Scientist: A phenylalanine sits among acidic residues on a helix of our target, a Polaribacter glyoxalase.

The target reads: MNKKERPVIQSIVNKSTTVTEKFQNEVIRPVIKMQHKLLIVLFEDYLFEKKIEFALVSKDKKSQKIQSILKTDLKFRTLILGCIVGCFSVEELKIYNANRSEFSKRINQIIIQRLQDTYSIN

The starting nanobody, numbered sequentially, reads: DVQLVESGGGLVQPGGSLRLSCAASESLSNIYFIAWYRQGPGEQRELVAVISIDRRIDYADSVKGRFTISRDNAKNMVYLLMSNLRPEDTAVYYCNRKYYTPWGQGTQVTVSS

This is the structural model for those sequences.
């Protein structure tokens, strides 16, 4: 196999991947990290009000429950999303709105993973 | 990393009272929910009482009206005042952050005549 036979056209690669990854890595992830303690308090308050017990269940069931909550409870997911989007500048909001569905999914997935990392420790 | 240490267990007659203590290794103002759990002989561990930093409280139905949870942030202490104790309250009692593992060693409460 000739390793040189698959050239990459740099301008197309940069356009197709850089904008979305750049926004996620330079804006979304830093804002979620900044909001970590708030997210923890909001999530624990949710668990309390819903009478959901985490300390008595396995790591896998905690992970499944976190994913279920953030994928199906629209009111809670909207609150969490608002806590992240509310930290955006107007210019960042323009970028977000140009691909809103994709960025909102990425925000939700990053938060799911963050909560799983926090609560699914043995 | 917060350490929570239970104490105050012992042998008590039915109808008696005990106060359990939970000492935190750092400020309680950093811990949103703290709870007492218990595990009786051959039973699964169960939630007994929970208290938030803003002092919202919930109790298991089996202890409601008999047990009181309280929180002293200045002393870094959480308490469980157990009154009108019954043999069914015999268990190892654990204090923990409501949604976290792992567990401490607990404190044994035995209610027997």
């Amino acid at each position: 196999m000739n390793k040189k036979e698959r050239p990459v056209i740099q301008s197309i690669v940069n356009k197709s991947t850089t904008v979305t990854e750049k926004f996620q890595n330079e804006v979304i992830r830093p804002v979620i990290k900044m909001q970590h303690k708030l997210l923890i308090v909001l999530f624990e308050d949710y668990l309390f009000e819903k009478k959901i017990e985490f300390a008595l269940v396995s790591k896998d069931k905690k992970s499944q429950k976190i994913q279920s909550i953030l994928k199906t409870d629209l009111k809670f997911r909207t609150l969490i999303l608002g806590c992240i989007v509310g930290c955006f500048s107007v210019e960042e909001l323009k970028i977000y709105n140009a691909n809103r569905s994709e960025f909102s999914k990425r925000i939700n997935q990053i938060i799911i993973q963050r909560l799983q990392d926090t609560y699914s420790i043995n | 990393d917060v350490q929570l240490v239970e104490s105050g267990g012992g042998l008590v007659q039915p109808g008696g009272s005990l106060r359990l203590s939970c000492a935190a290794s750092e400020s309680l103002s950093n811990i949103y929910f703290i709870a007492w759990y218990r595990q009786g002989p051959g039973e699964q561990r169960e939630l007994v009482a929970v208290i938030s930093i803003d002092r919202r409280i919930d109790y298991a139905d089996s202890v409601k009206g008999r047990f009181t949870i309280s929180r002293d942030n200045a002393k870094n202490m959480v308490y469980l005042l157990m009154s009108n104790l019954r043999p069914e309250d015999t268990a190892v009692y654990y204090c923990n952050r409501k949604y976290y593992t792992p567990w401490g060693q607990g404190t044994q409460v035995t209610v027997s005549s």

How do they meet?

Colleague: That target residue, Phe48, lies against the binder's Phe33, Val50, Arg56 and Asp58. The binder's CDR3 loop reaches target Tyr119, while its framework covers target loop residues Glu53, Ala55 and Leu56. All structures and outcomes here are computed predictions, plausible but unmeasured.

Scientist: Binder Asp58 in CDR2 touches target Phe48 and salt-bridges Lys51; CDR3's Tyr100 touches target Tyr119 and hydrogen-bonds Glu44. What about Asp58 to Gln with Tyr100 to Met?

Colleague: Predicted binding is unchanged, so the start remains the incumbent, our best so far. Gln58 hydrogen-bonds target Phe48's backbone and Met100 still meets target Tyr119, perhaps offsetting the lost bonds.

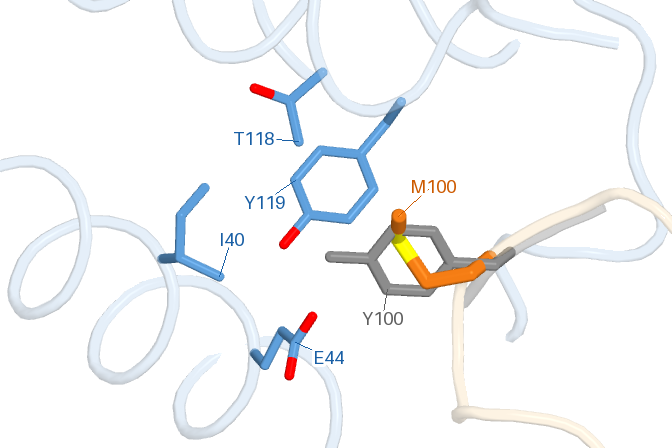
Tyr100 (gray) to Met (orange), near target Glu44 and Tyr119 (blue). These views use one predicted model apiece and draw its polar contacts as dashes; the discussion ignores those that don't recur across predictions.

Scientist: CDR1's Phe33 rests on target Glu44, Asp45 and Phe48. And Phe33 to Ser with Tyr100 to Arg?

Colleague: A predicted loss. Arg100 keeps target Tyr119, but Ser33 only grazes target Glu44, and binder Asp54 nears the like-charged target Asp45. Lost aromatic packing may contribute.

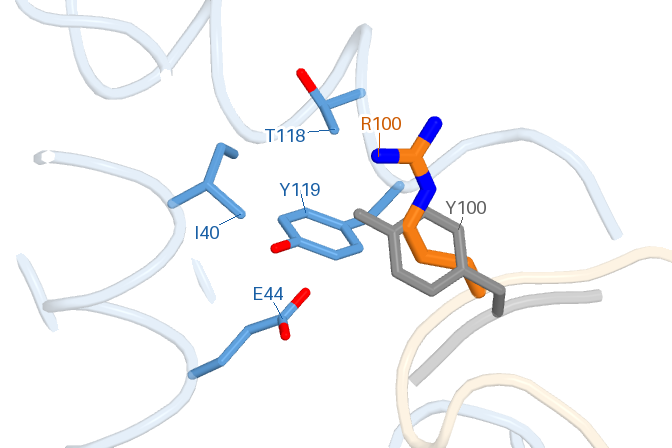
Tyr100 to Arg, near target Glu44 and Tyr119.

Scientist: CDR2's Arg55 has no lasting contact; CDR3's Lys98 salt-bridges target Glu53. What of Arg55 to Gly with Lys98 to Pro?

Colleague: Predicted affinity holds. Pro98 merely brushes target Glu44, and both position 98 and binder Tyr37 release target Glu53, suggesting those contacts are dispensable.

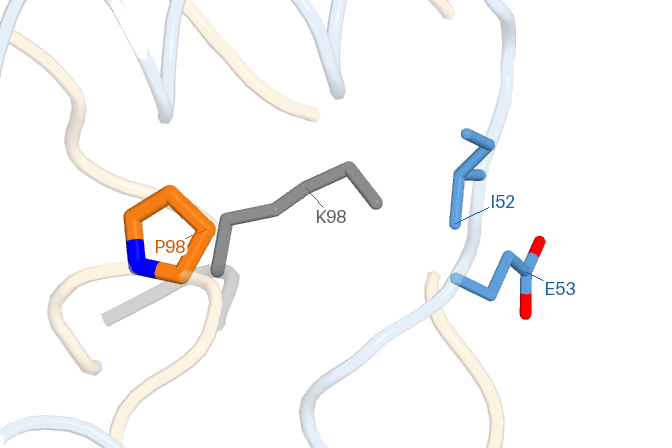
Lys98 to Pro, near target Ile52 and Glu53.

Scientist: CDR1's Tyr32 touches target Val41 and Asp45; CDR2's Arg56 touches target Phe48 and salt-bridges Asp45 and Glu49. How does Tyr32 to His with Arg56 to Met fare?

Colleague: It is computed to be neutral. His32 adds a hydrogen bond to target Asp45, which Met56 hardly reaches. The effects may cancel.

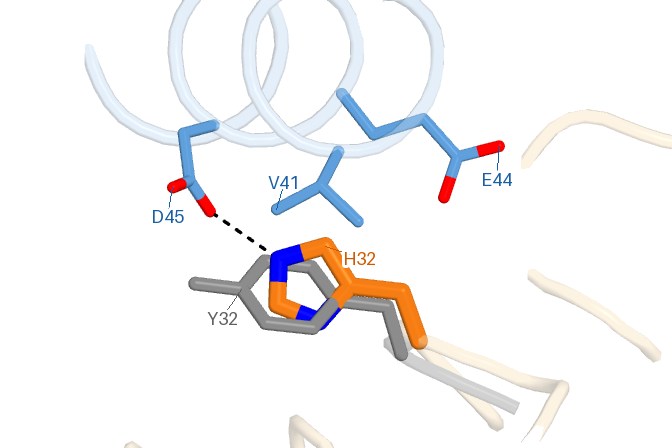
Tyr32 to His, near target Val41 and Asp45.

Scientist: And binder Tyr100 to Phe alone, given the tyrosine's bond to target Glu44?

Colleague: No predicted change. Phe100 stays against target Tyr119 without that bond, so the hydroxyl seems unnecessary.

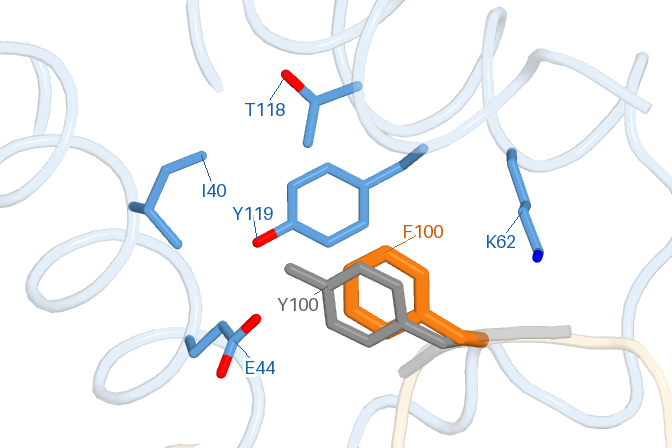
Tyr100 to Phe, near target Glu44 and Tyr119.

Scientist: CDR2's Val50 touches target Phe48. CDR3's Tyr99 nestles among target Glu44, Leu47, Phe54 and Tyr119, hydrogen-bonding the Glu44 and Phe48 backbones. What about Val50 to Ile, Tyr99 to His and Tyr100 to Arg?

Colleague: This variant is a comparable predicted binder. Ile50 and Arg100 keep their packing partners. His99 occupies much the same niche, hydrogen-bonding target Lys62 and Phe54's backbone, which plausibly compensates.

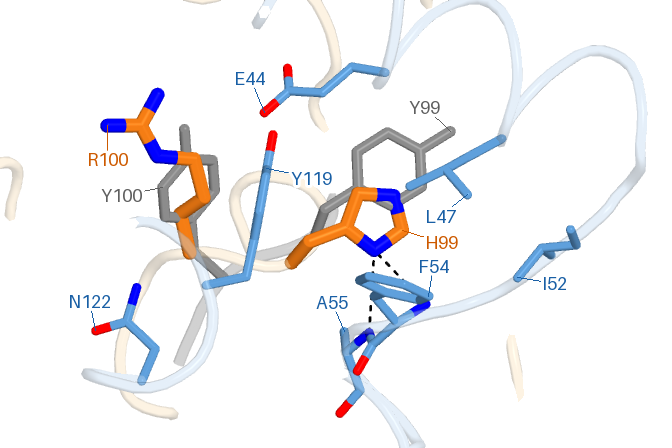
Tyr99 to His and Tyr100 to Arg, near target Phe54 and Tyr119.

Scientist: CDR3's Thr101 skims target Ala55, Lys62 and Asn122. What does Thr101 to Ser do?

Colleague: Predicted binding is unchanged. Ser101 hydrogen-bonds target Lys62 while binder Tyr99 loses its bond to target Glu44, possibly an even trade.

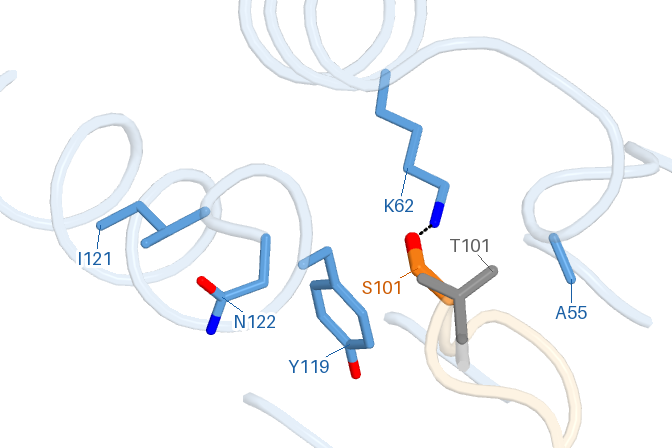
Thr101 to Ser, near target Ala55 and Lys62.

Scientist: Binder Phe33 and Tyr99 both contact target Glu44 and Phe48. What about Phe33 to Lys with Tyr99 to Val?

Colleague: A large predicted loss. No reliable bound arrangement emerges, so contacts cannot explain it, though losing both rings may remove too much packing surface.

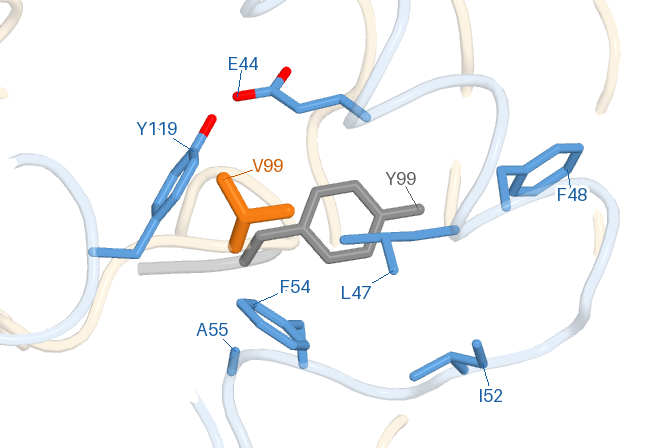
Tyr99 to Val, near target Leu47 and Phe54.

Scientist: And binder Arg56 to Ser alone, where arginine meets target Asp45, Phe48 and Glu49?

Colleague: Predicted affinity is lower. Ser56 makes no lasting contact, so the lost salt bridges and packing probably matter. The earlier methionine may have been cushioned by binder His32.

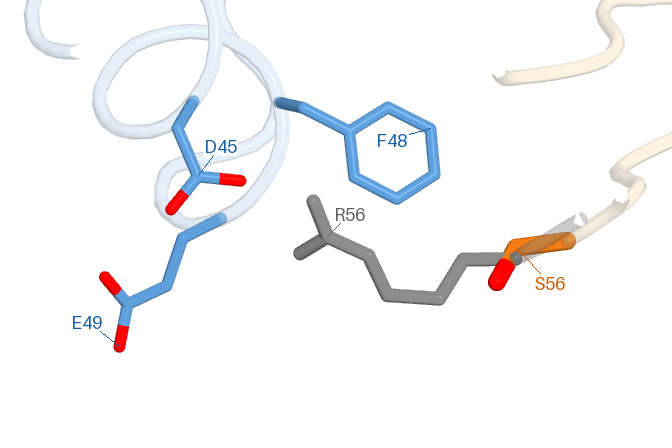
Arg56 to Ser, near target Asp45, Phe48 and Glu49.

Scientist: CDR3's Pro102 has no stable partner, while Tyr100 meets target Glu44 and Tyr119. What of Tyr100 to Arg with Pro102 to Arg?

Colleague: Predicted affinity stays level. Arg100 salt-bridges target Glu44 and retains Tyr119, apparently matching tyrosine; Arg102 just brushes target Asn122.

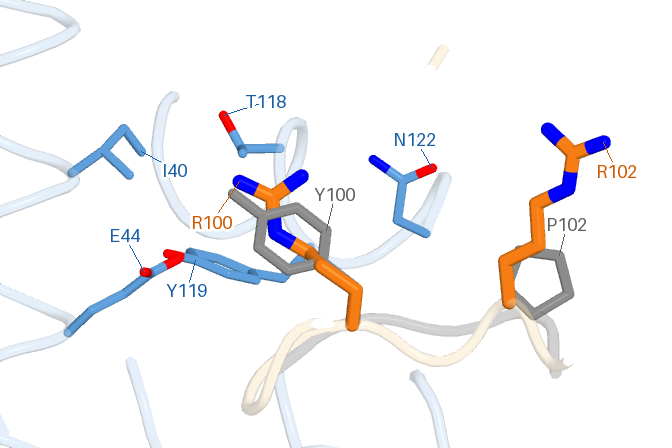
Tyr100 to Arg and Pro102 to Arg, near target Glu44, Tyr119 and Asn122.

Scientist: Suppose binder Pro102 to Arg accompanies Tyr32 to His, at the position touching target Val41 and Asp45?

Colleague: A predicted gain, and both substitutions enter the incumbent. His32 hydrogen-bonds target Asp45. Arg102 only grazes target Asn122, but binder Tyr100 and Thr101 now engage that residue. These additions may outweigh lost hydrogen bonds to target Glu44, though neither substitution is isolated.

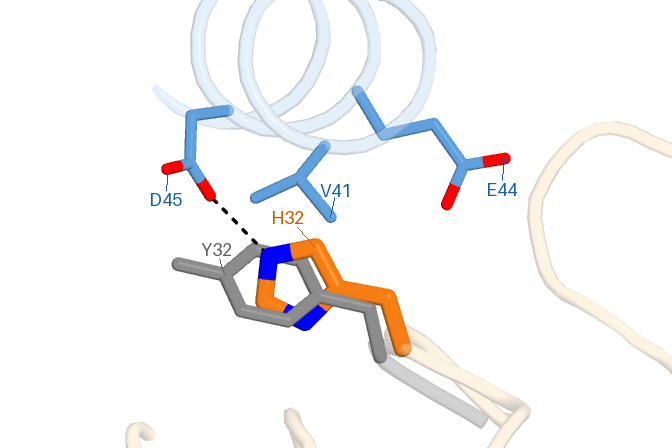
Tyr32 to His, near target Val41, Glu44 and Asp45.

Scientist: Binder Tyr100 now leans on target Tyr119 and Asn122. What about Tyr100 to Glu?

Colleague: Predicted binding is reduced. Glu100 leaves both, scarcely reaching target Ala55, and binder Thr101 loses its backbone pairing with target Asn122. A carboxylate probably sits poorly near the target's acidic Glu44.

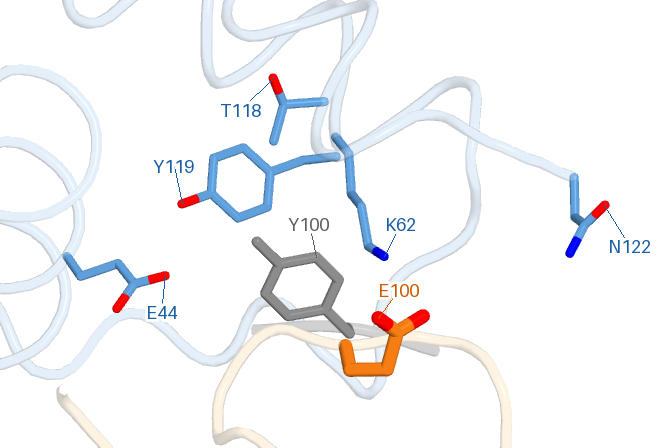
Tyr100 to Glu, near target Glu44 and Tyr119.

Scientist: Binder Tyr99 still lies against target Glu44, Leu47, Phe54 and Tyr119. And Tyr99 to Lys with Tyr100 to Ile?

Colleague: Predicted binding is about the same. Lys99 touches target Tyr119 and its backbone bonds to target Lys62, while Ile100 makes only glancing contacts. New packing by binder Phe33, Leu47 and Lys98 may compensate.

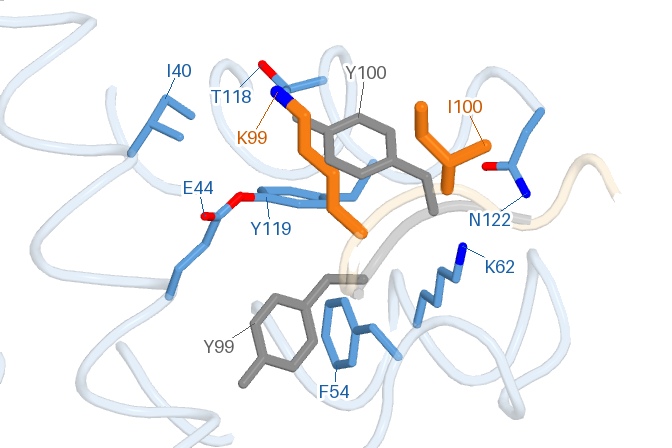
Tyr99 to Lys and Tyr100 to Ile, near target Lys62 and Tyr119.

Scientist: In this incumbent, Thr101 presses on target Ala55 and Lys62 and hydrogen-bonds Asn122. How does Thr101 to Ser fare here?

Colleague: It is computed to be favorable and is carried forward. Ser101 hydrogen-bonds target Lys62 and Ala55's backbone. Dropping the methyl may position the hydroxyl better, though its earlier neutrality suggests the surroundings matter.

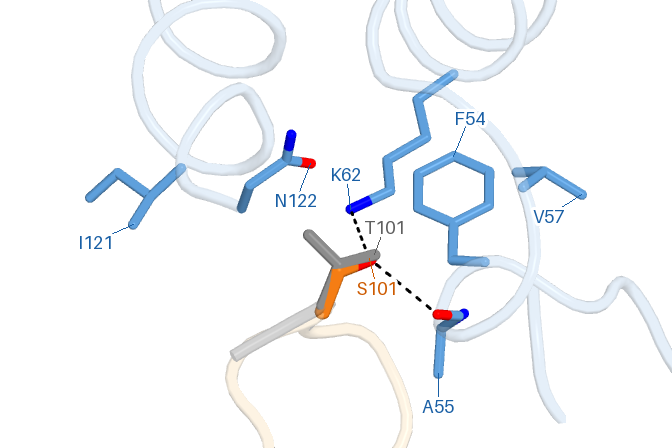
Thr101 to Ser, near target Ala55, Lys62 and Asn122.

Scientist: Binder Arg56 salt-bridges target Asp45, and binder Tyr99 hydrogen-bonds target Phe48's backbone. What about Arg56 to Ser with Tyr99 to Phe?

Colleague: That variant is a poorer predicted binder. Ser56 disengages; Phe99 keeps the packing without the hydrogen bond. Given its earlier result, the serine alone could account for this.

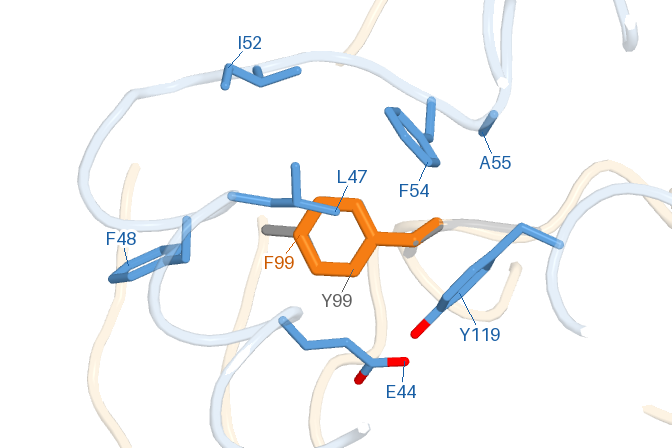
Tyr99 to Phe, near target Leu47, Phe48 and Phe54.

Scientist: Binder Phe33 now covers target Glu44 and Phe48, beside binder Tyr99's niche. What of Phe33 to Val with Tyr99 to Met?

Colleague: Predicted affinity is far lower. Val33 retains only target Phe48, Met99 loses target Phe48 and Phe54, and binder Asp58 slips off that Phe48 too. Thinner packing around these rings is a likely cause.

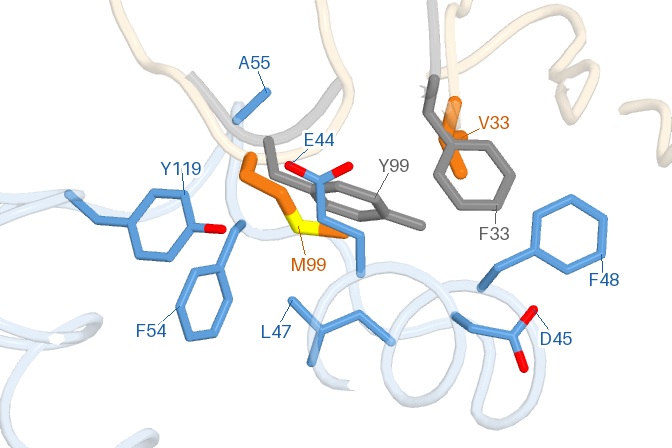
Phe33 to Val and Tyr99 to Met, near target Glu44, Phe48 and Phe54.

Scientist: CDR1's Ile34 and CDR2's Ile53 lack persistent contacts; binder Tyr100 touches target Tyr119. What about Ile34 to Met, Ile53 to Asp and Tyr100 to Phe?

Colleague: Predicted binding is improved, and all three are kept. Phe100 lies against target Thr118 and Tyr119, while Met34 and Asp53 stay unengaged. Broader packing may help, but phenylalanine alone was neutral earlier, and contacts cannot apportion the credit.

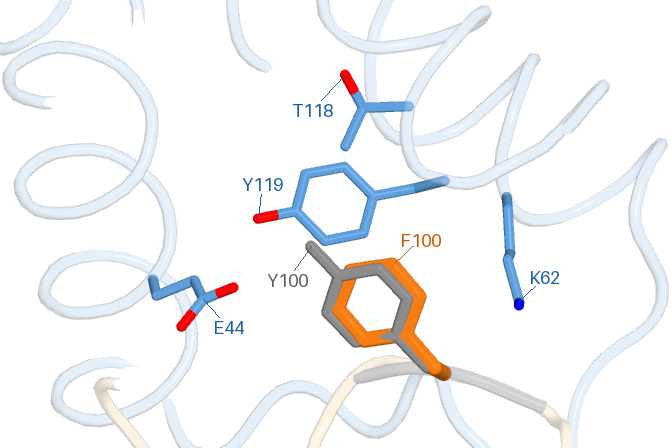
Tyr100 to Phe, near target Thr118 and Tyr119.

Scientist: Which design leads overall?

Colleague: This incumbent, a far better predicted binder than the start. It carries Tyr32 to His, Ile34 to Met, Ile53 to Asp, Tyr100 to Phe, Thr101 to Ser and Pro102 to Arg.

Its sequence is: DVQLVESGGGLVQPGGSLRLSCAASESLSNIHFMAWYRQGPGEQRELVAVISDDRRIDYADSVKGRFTISRDNAKNMVYLLMSNLRPEDTAVYYCNRKYFSRWGQGTQVTVSS

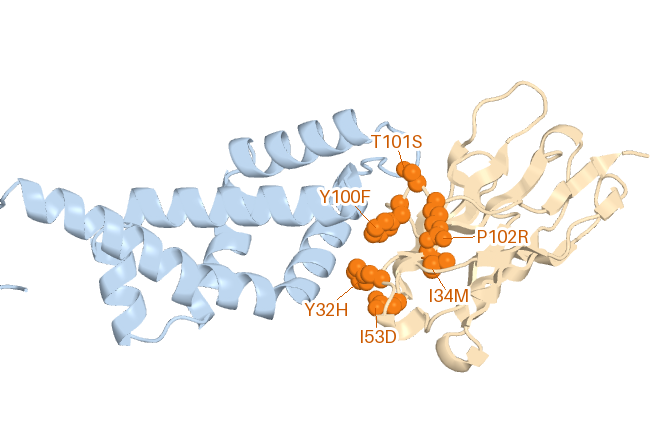
The final complex, with target pale blue, binder pale orange and substituted side chains as orange spheres.

Scientist: So what does this target want?

Colleague: The predictions favor covering target Phe48 and bonding to its acidic neighbor Asp45, using an aromatic ring at binder position 33, arginine at 56 and histidine at 32. In CDR3, they favor tyrosine at 99, although histidine and lysine are tolerated in combinations; a ring at 100 against target Tyr119, with considerable latitude; and a small hydroxyl side chain at 101 for target Ala55 and Lys62. Framework Tyr37, Arg45 and Trp103 cover target Leu56 but are never varied. The predictions disfavor serine at 56, glutamate at 100, and every variant replacing binder Phe33, especially alongside Tyr99, though Phe33 is never changed alone.